Biochemist: The target is a bacterial CMP/dCMP-type deaminase domain-containing protein: MVGDVNDPADSRPSWDEYFVQITFQVARRSTCPRAAVGAVIVRDKRILTTGYNGAPSGLPHCTEIGCLMVNDHCVRTLHAEQNAIIQAALHGVNVSGSTIYVTHQPCLMCSKMIINAGIERVVYSSEYPDPIAERFLADAGVRLEQWPA

The starting design is an 86-residue minibinder: QYYQYDEANYNPEELAVLKALEKALERNVEEGEKVLEEYMEEQGVKDPKRVMKFFRYIAGGDKELARDILIIVAILIMEEQRRKRQ

Where does it sit?

Structural biologist: Its third and fourth helices cover a largely hydrophobic helical patch, including target Ile86, Ala89, Leu90 and Met113, and reach loops bearing Pro56 and Leu78. The structures, and each change's effect on binding, are computed rather than measured.

Biochemist: What does Y57K do in helix 3?

Structural biologist: Binder Tyr57 only grazes target Asn116. With lysine, the design is predicted to bind far better and becomes the parent sequence. Lys57 brushes target Asn116 and Ala117, while binder Ile58 gains packing against target Ile85. A flexible, charged chain may suit this partly polar edge better than a ring.

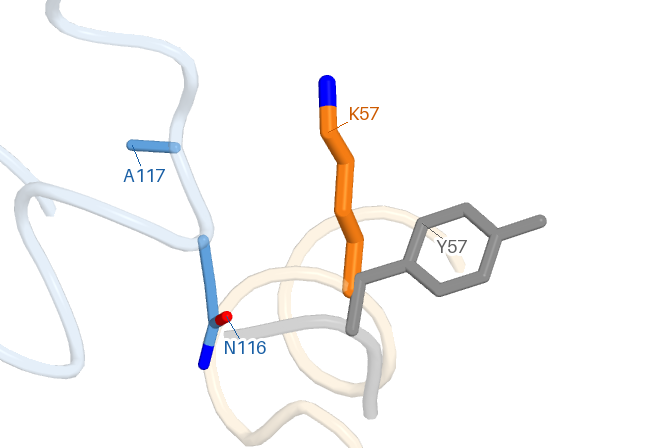
Y57K beside target Asn116 and Ala117, with the old side chain gray, the new one orange and target residues blue. Dashes in these pictures mark polar contacts in a single prediction; a bond that most other predictions lack is treated as absent in the text.

Biochemist: And D68F, in helix 4?

Structural biologist: Binder Asp68 hardly reaches target Met109. Predicted binding is about the same, so aspartate stays. Phenylalanine lies against target Leu78, Gln82 and Met109, but binder Leu76 loses target Ile86, perhaps cancelling the gain.

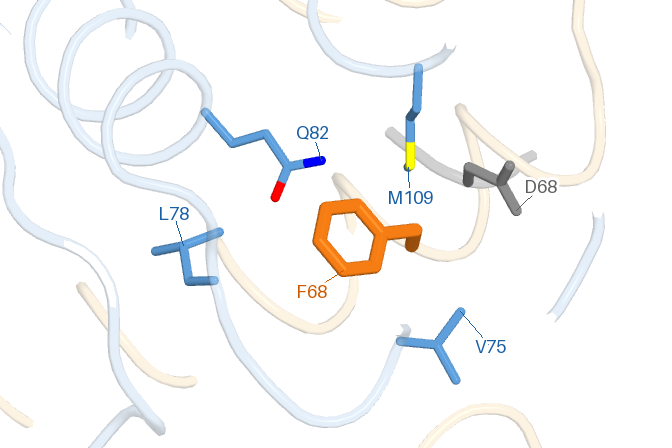
D68F with target Leu78, Gln82 and Met109.

Biochemist: What about D6A?

Structural biologist: Binder Asp6, in a loop, has no lasting target contact. The substitution is expected to be neutral and is dropped. Alanine finds no partner either.

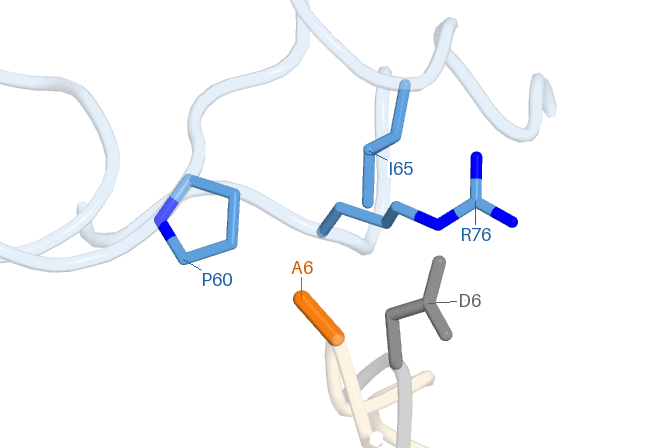
D6A with target Pro60, Ile65 and Arg76.

Biochemist: How does K57F fare?

Structural biologist: Binder Lys57 lightly touches target Asn116 and Ala117. The modelled interaction gets far weaker, so lysine remains. The complex cannot be placed reliably, leaving the contacts unknown, though both aromatic residues do poorly here.

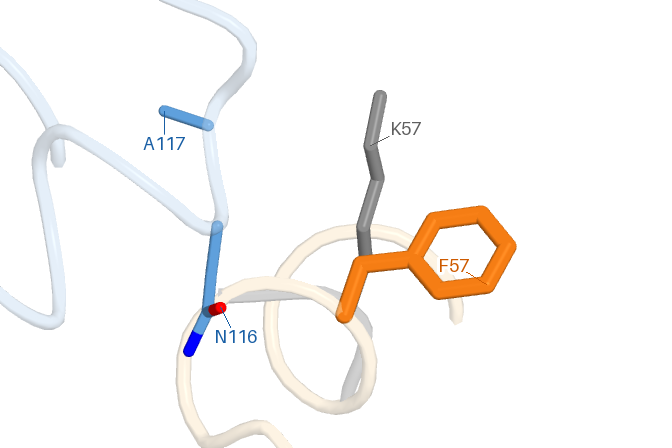
K57F with target Asn116 and Ala117.

Biochemist: And F55W, on the same helix?

Structural biologist: Binder Phe55 rests on target Ile86, Ala89 and Leu90. Tryptophan is expected to hurt greatly and is rejected. It holds no stable target contact, although binder Leu76 picks up target Asn83. The larger ring probably cannot fit this hydrophobic spot.

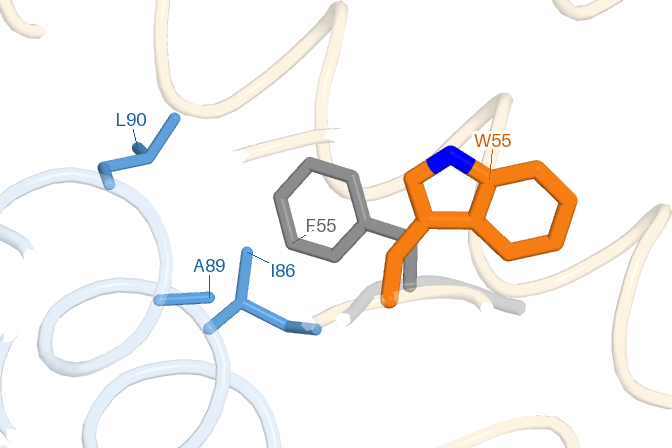
F55W with target Ile86, Ala89 and Leu90.

Biochemist: What happens with I72V?

Structural biologist: Binder Ile72, in helix 4, bridges target Leu78 and Ile86. The design underperforms in silico, so isoleucine stays. Valine reaches the same residues but, being a carbon smaller, presumably fills the space less snugly.

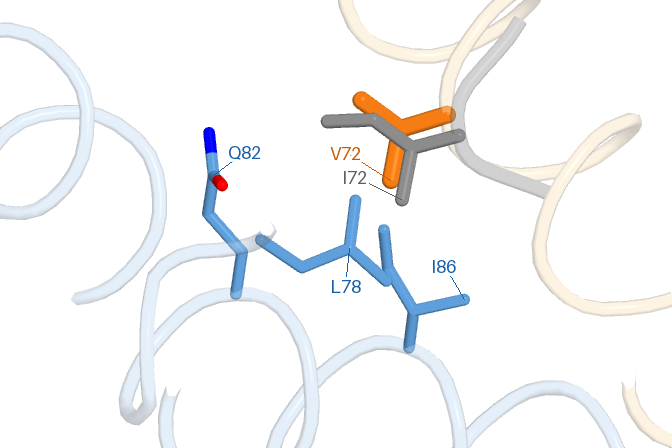
I72V with target Leu78 and Ile86.

Biochemist: And E79Y, further along that helix?

Structural biologist: Binder Glu79 leans on target Pro56 and hydrogen-bonds to Ser57. Predicted affinity hardly moves, and glutamate is retained. Tyrosine covers both target residues, possibly making up for the lost hydrogen bond.

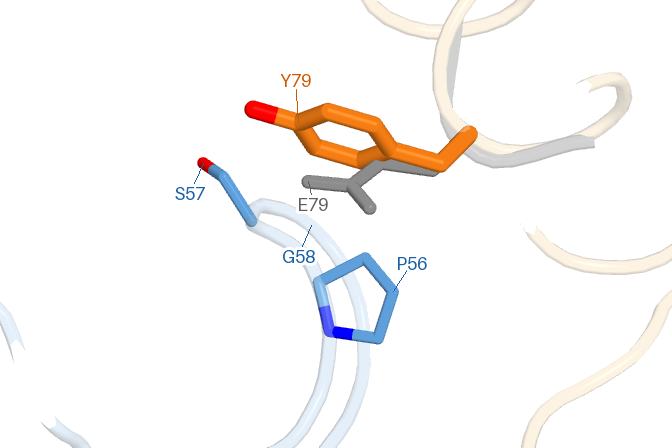
E79Y with target Pro56 and Ser57.

Biochemist: What does F54T do?

Structural biologist: Binder Phe54, in helix 3, sits against target Ile85 and Ala89. Threonine is expected to enhance affinity and joins the parent sequence. It keeps only the Ala89 contact, so added packing is not the explanation; the ring may have crowded the target helix.

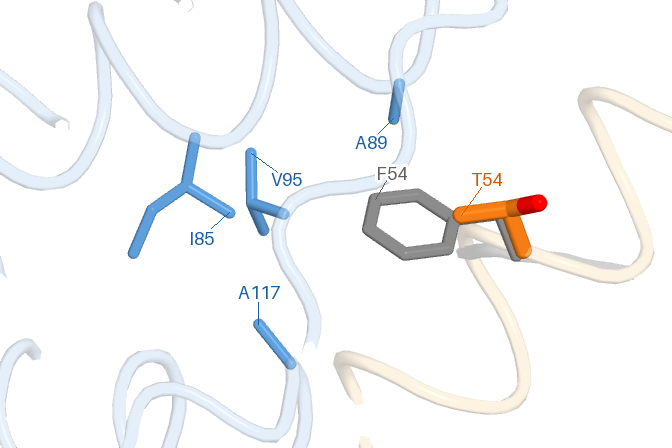
F54T with target Ile85 and Ala89.

Biochemist: How about E80A?

Structural biologist: Binder Glu80, in helix 4, skims target His91. The design performs similarly in silico and is set aside. Alanine makes no persistent contact, suggesting that the glutamate contributes little.

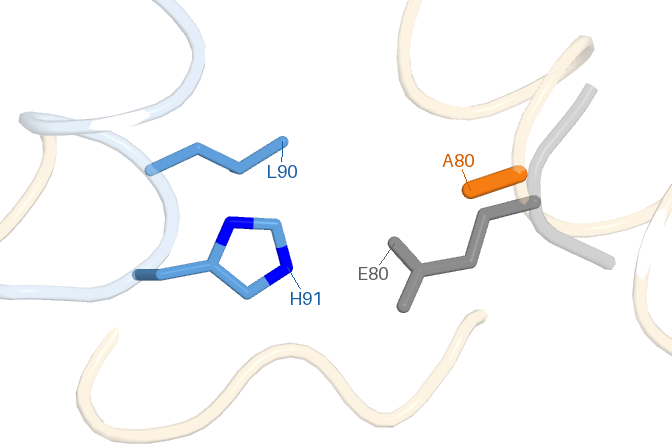
E80A with target Leu90 and His91.

Biochemist: And V73A?

Structural biologist: Binder Val73, also in helix 4, makes glancing contact with target Ile86 and Leu90. This design is predicted to bind better and becomes the parent sequence. Alanine grazes the same pair, while binder Glu79 loses its packing and hydrogen bond with target Ser57. Those contacts do not explain the gain; perhaps a small side chain lets its neighbours settle.

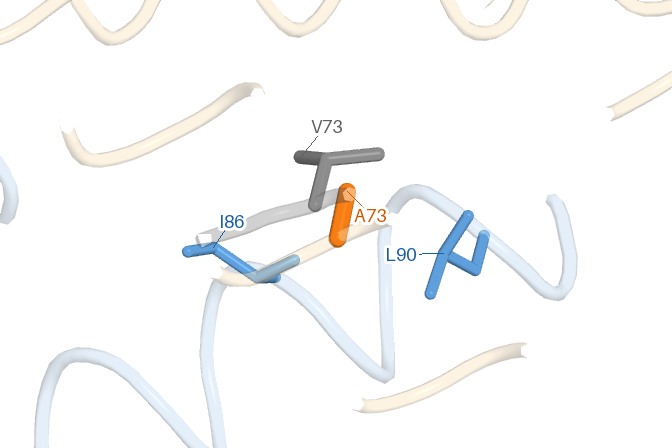
V73A with target Ile86 and Leu90.

Biochemist: What about I69Y, one helical turn earlier?

Structural biologist: Binder Ile69 presses against target Ile86. Tyrosine is expected to reduce affinity sharply and is discarded. It meets target Met113 instead, which suggests that the bulky ring and its hydroxyl cannot occupy isoleucine's nonpolar niche.

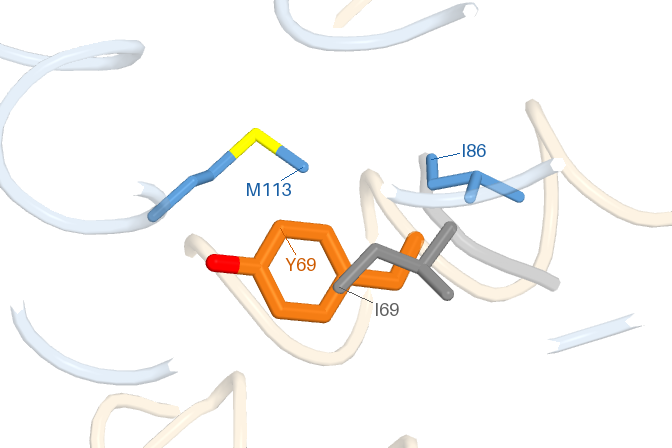
I69Y with target Ile86 and Met113.

Biochemist: How does Q4E compare?

Structural biologist: Gln4, in the binder's N-terminal loop, contacts target Val75. The modelled interaction holds steady, so glutamine stays. Glutamate lies against target Arg76 and forms a salt bridge with it, but the cost of stripping water from both charges may offset the attraction.

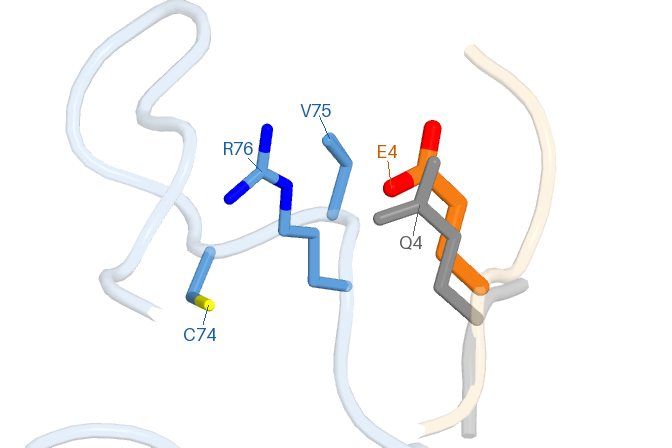
Q4E with target Val75 and Arg76.

Biochemist: And A59M?

Structural biologist: Binder Ala59, in helix 3, just reaches target Asn116. Expected affinity is essentially unchanged, and alanine is kept. Methionine touches that residue no more firmly. Binder Asp6 gains a salt bridge to target Arg76 and binder Ile58 meets target Ala117, but binder Ile69 leaves target Ile86, so the changes may balance.

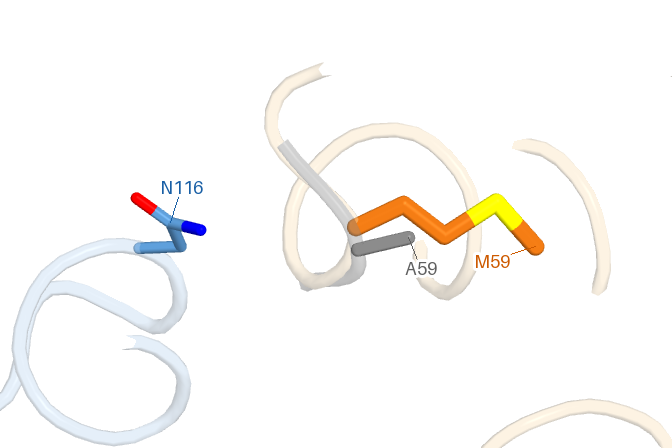
A59M with target Asn116.

Biochemist: What does A73M do?

Structural biologist: Binder Ala73 brushes target Ile86 and Leu90. With methionine, the design is predicted to bind worse, so alanine remains. Methionine packs against both, binder Leu76 gains target Leu78 and Leu90, and binder Glu79 hydrogen-bonds to the backbone of target Ser57. However, binder Phe55 loses target Ile86, Ala89 and Leu90. The longer chain apparently displaces a more valuable ring.

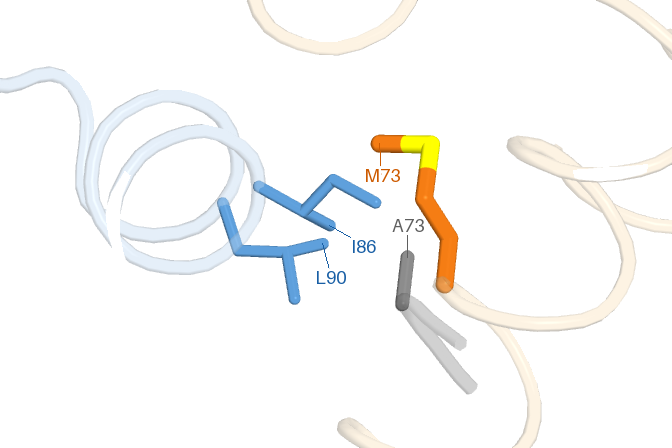
A73M with target Ile86 and Leu90.

Biochemist: How about Y3F?

Structural biologist: Binder Tyr3 lies across target loop residues Thr77 and Leu78. The design matches the parent sequence in silico and is not adopted. Phenylalanine keeps both contacts, so the hydroxyl seems dispensable. Binder Glu79 gains a hydrogen bond to target Ser57, while binder Gln4 loses target Val75.

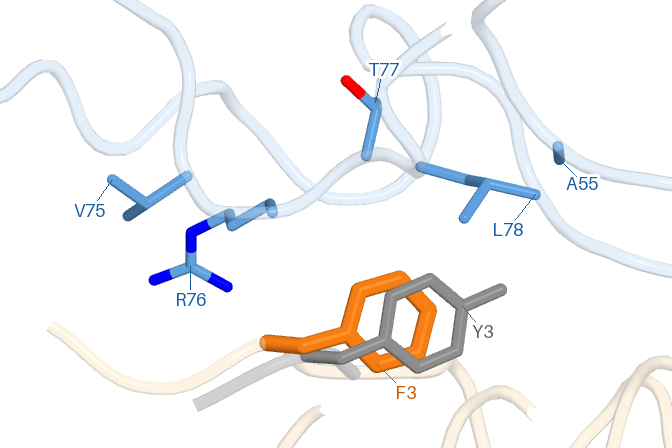
Y3F with target Thr77 and Leu78.

Biochemist: And Y2E, next door?

Structural biologist: Binder Tyr2 scarcely meets target Arg76. The substitution is expected neither to help nor to hurt, so tyrosine stays. Glutamate forms no lasting contact despite the nearby positive charge, though binder Leu76 gains target Leu90. The position is probably peripheral.

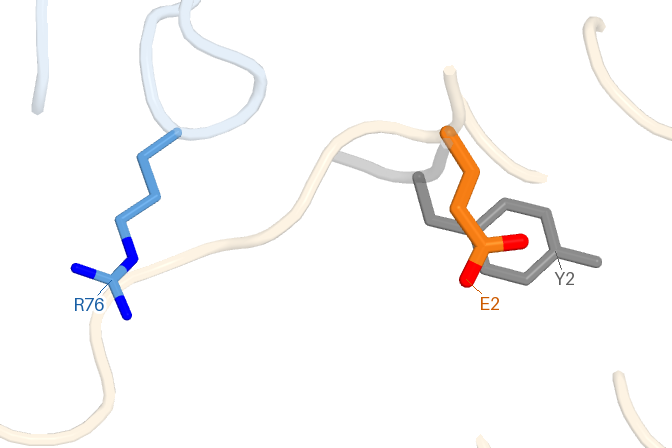
Y2E with target Arg76.

Biochemist: What happens with I72W?

Structural biologist: Binder Ile72 still spans target Leu78 and Ile86. Predicted binding is comparable, and isoleucine is retained. Tryptophan rests on target Thr77 and Leu78, the binder shifts, and its Tyr3 and Gln4 lose their packing on that loop. The ring may simply replace what it displaces.

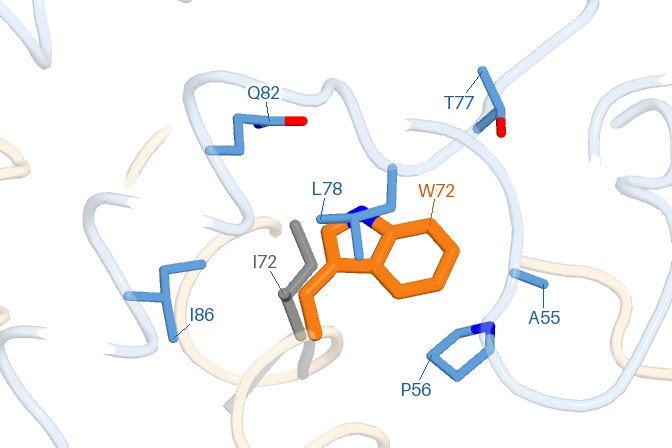
I72W with target Thr77, Leu78 and Ile86.

Biochemist: Which design is best overall?

Structural biologist: Y57K+F54T+V73A, which is predicted to bind far better than the start, with a confidently modelled interface: QYYQYDEANYNPEELAVLKALEKALERNVEEGEKVLEEYMEEQGVKDPKRVMKTFRKIAGGDKELARDILIIAAILIMEEQRRKRQ

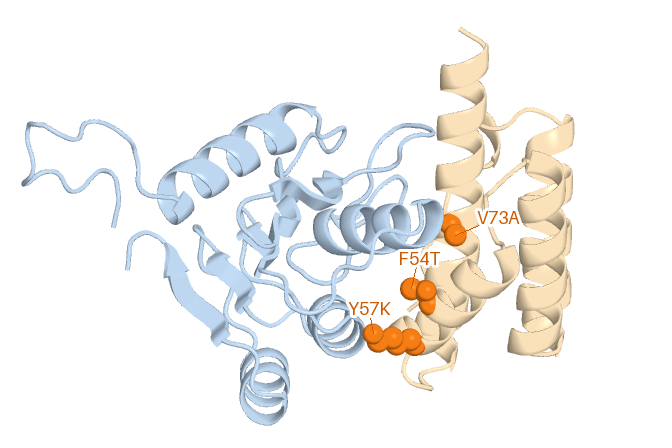
The whole final complex, with the target pale blue, the binder pale orange and side chains that differ from the start as orange spheres.

Biochemist: So what does this target want from a binder?

Structural biologist: The predictions favor closely fitted hydrophobic side chains around target Ile86: phenylalanine at binder position 55 and isoleucine at 69 and 72. Binder Val51, Ile58, Leu65, Leu76 and Ile77 extend that surface, and either tyrosine or phenylalanine at position 3 covers target Thr77 and Leu78. Polar links include binder Asp62's salt bridge to target Lys112 and binder Ile58's backbone hydrogen bond to target Asn116, though no substitution tests them.

Beside that core, the predictions favor lysine at binder position 57, threonine at 54 and alanine at 73. They disfavor aromatics at 57, tryptophan at 55, tyrosine at 69, methionine at 73 and valine at 72. Extra packing from position 68 or a salt bridge to target Arg76 brings no clear predicted benefit, so fit at the centre appears to matter more than added contacts.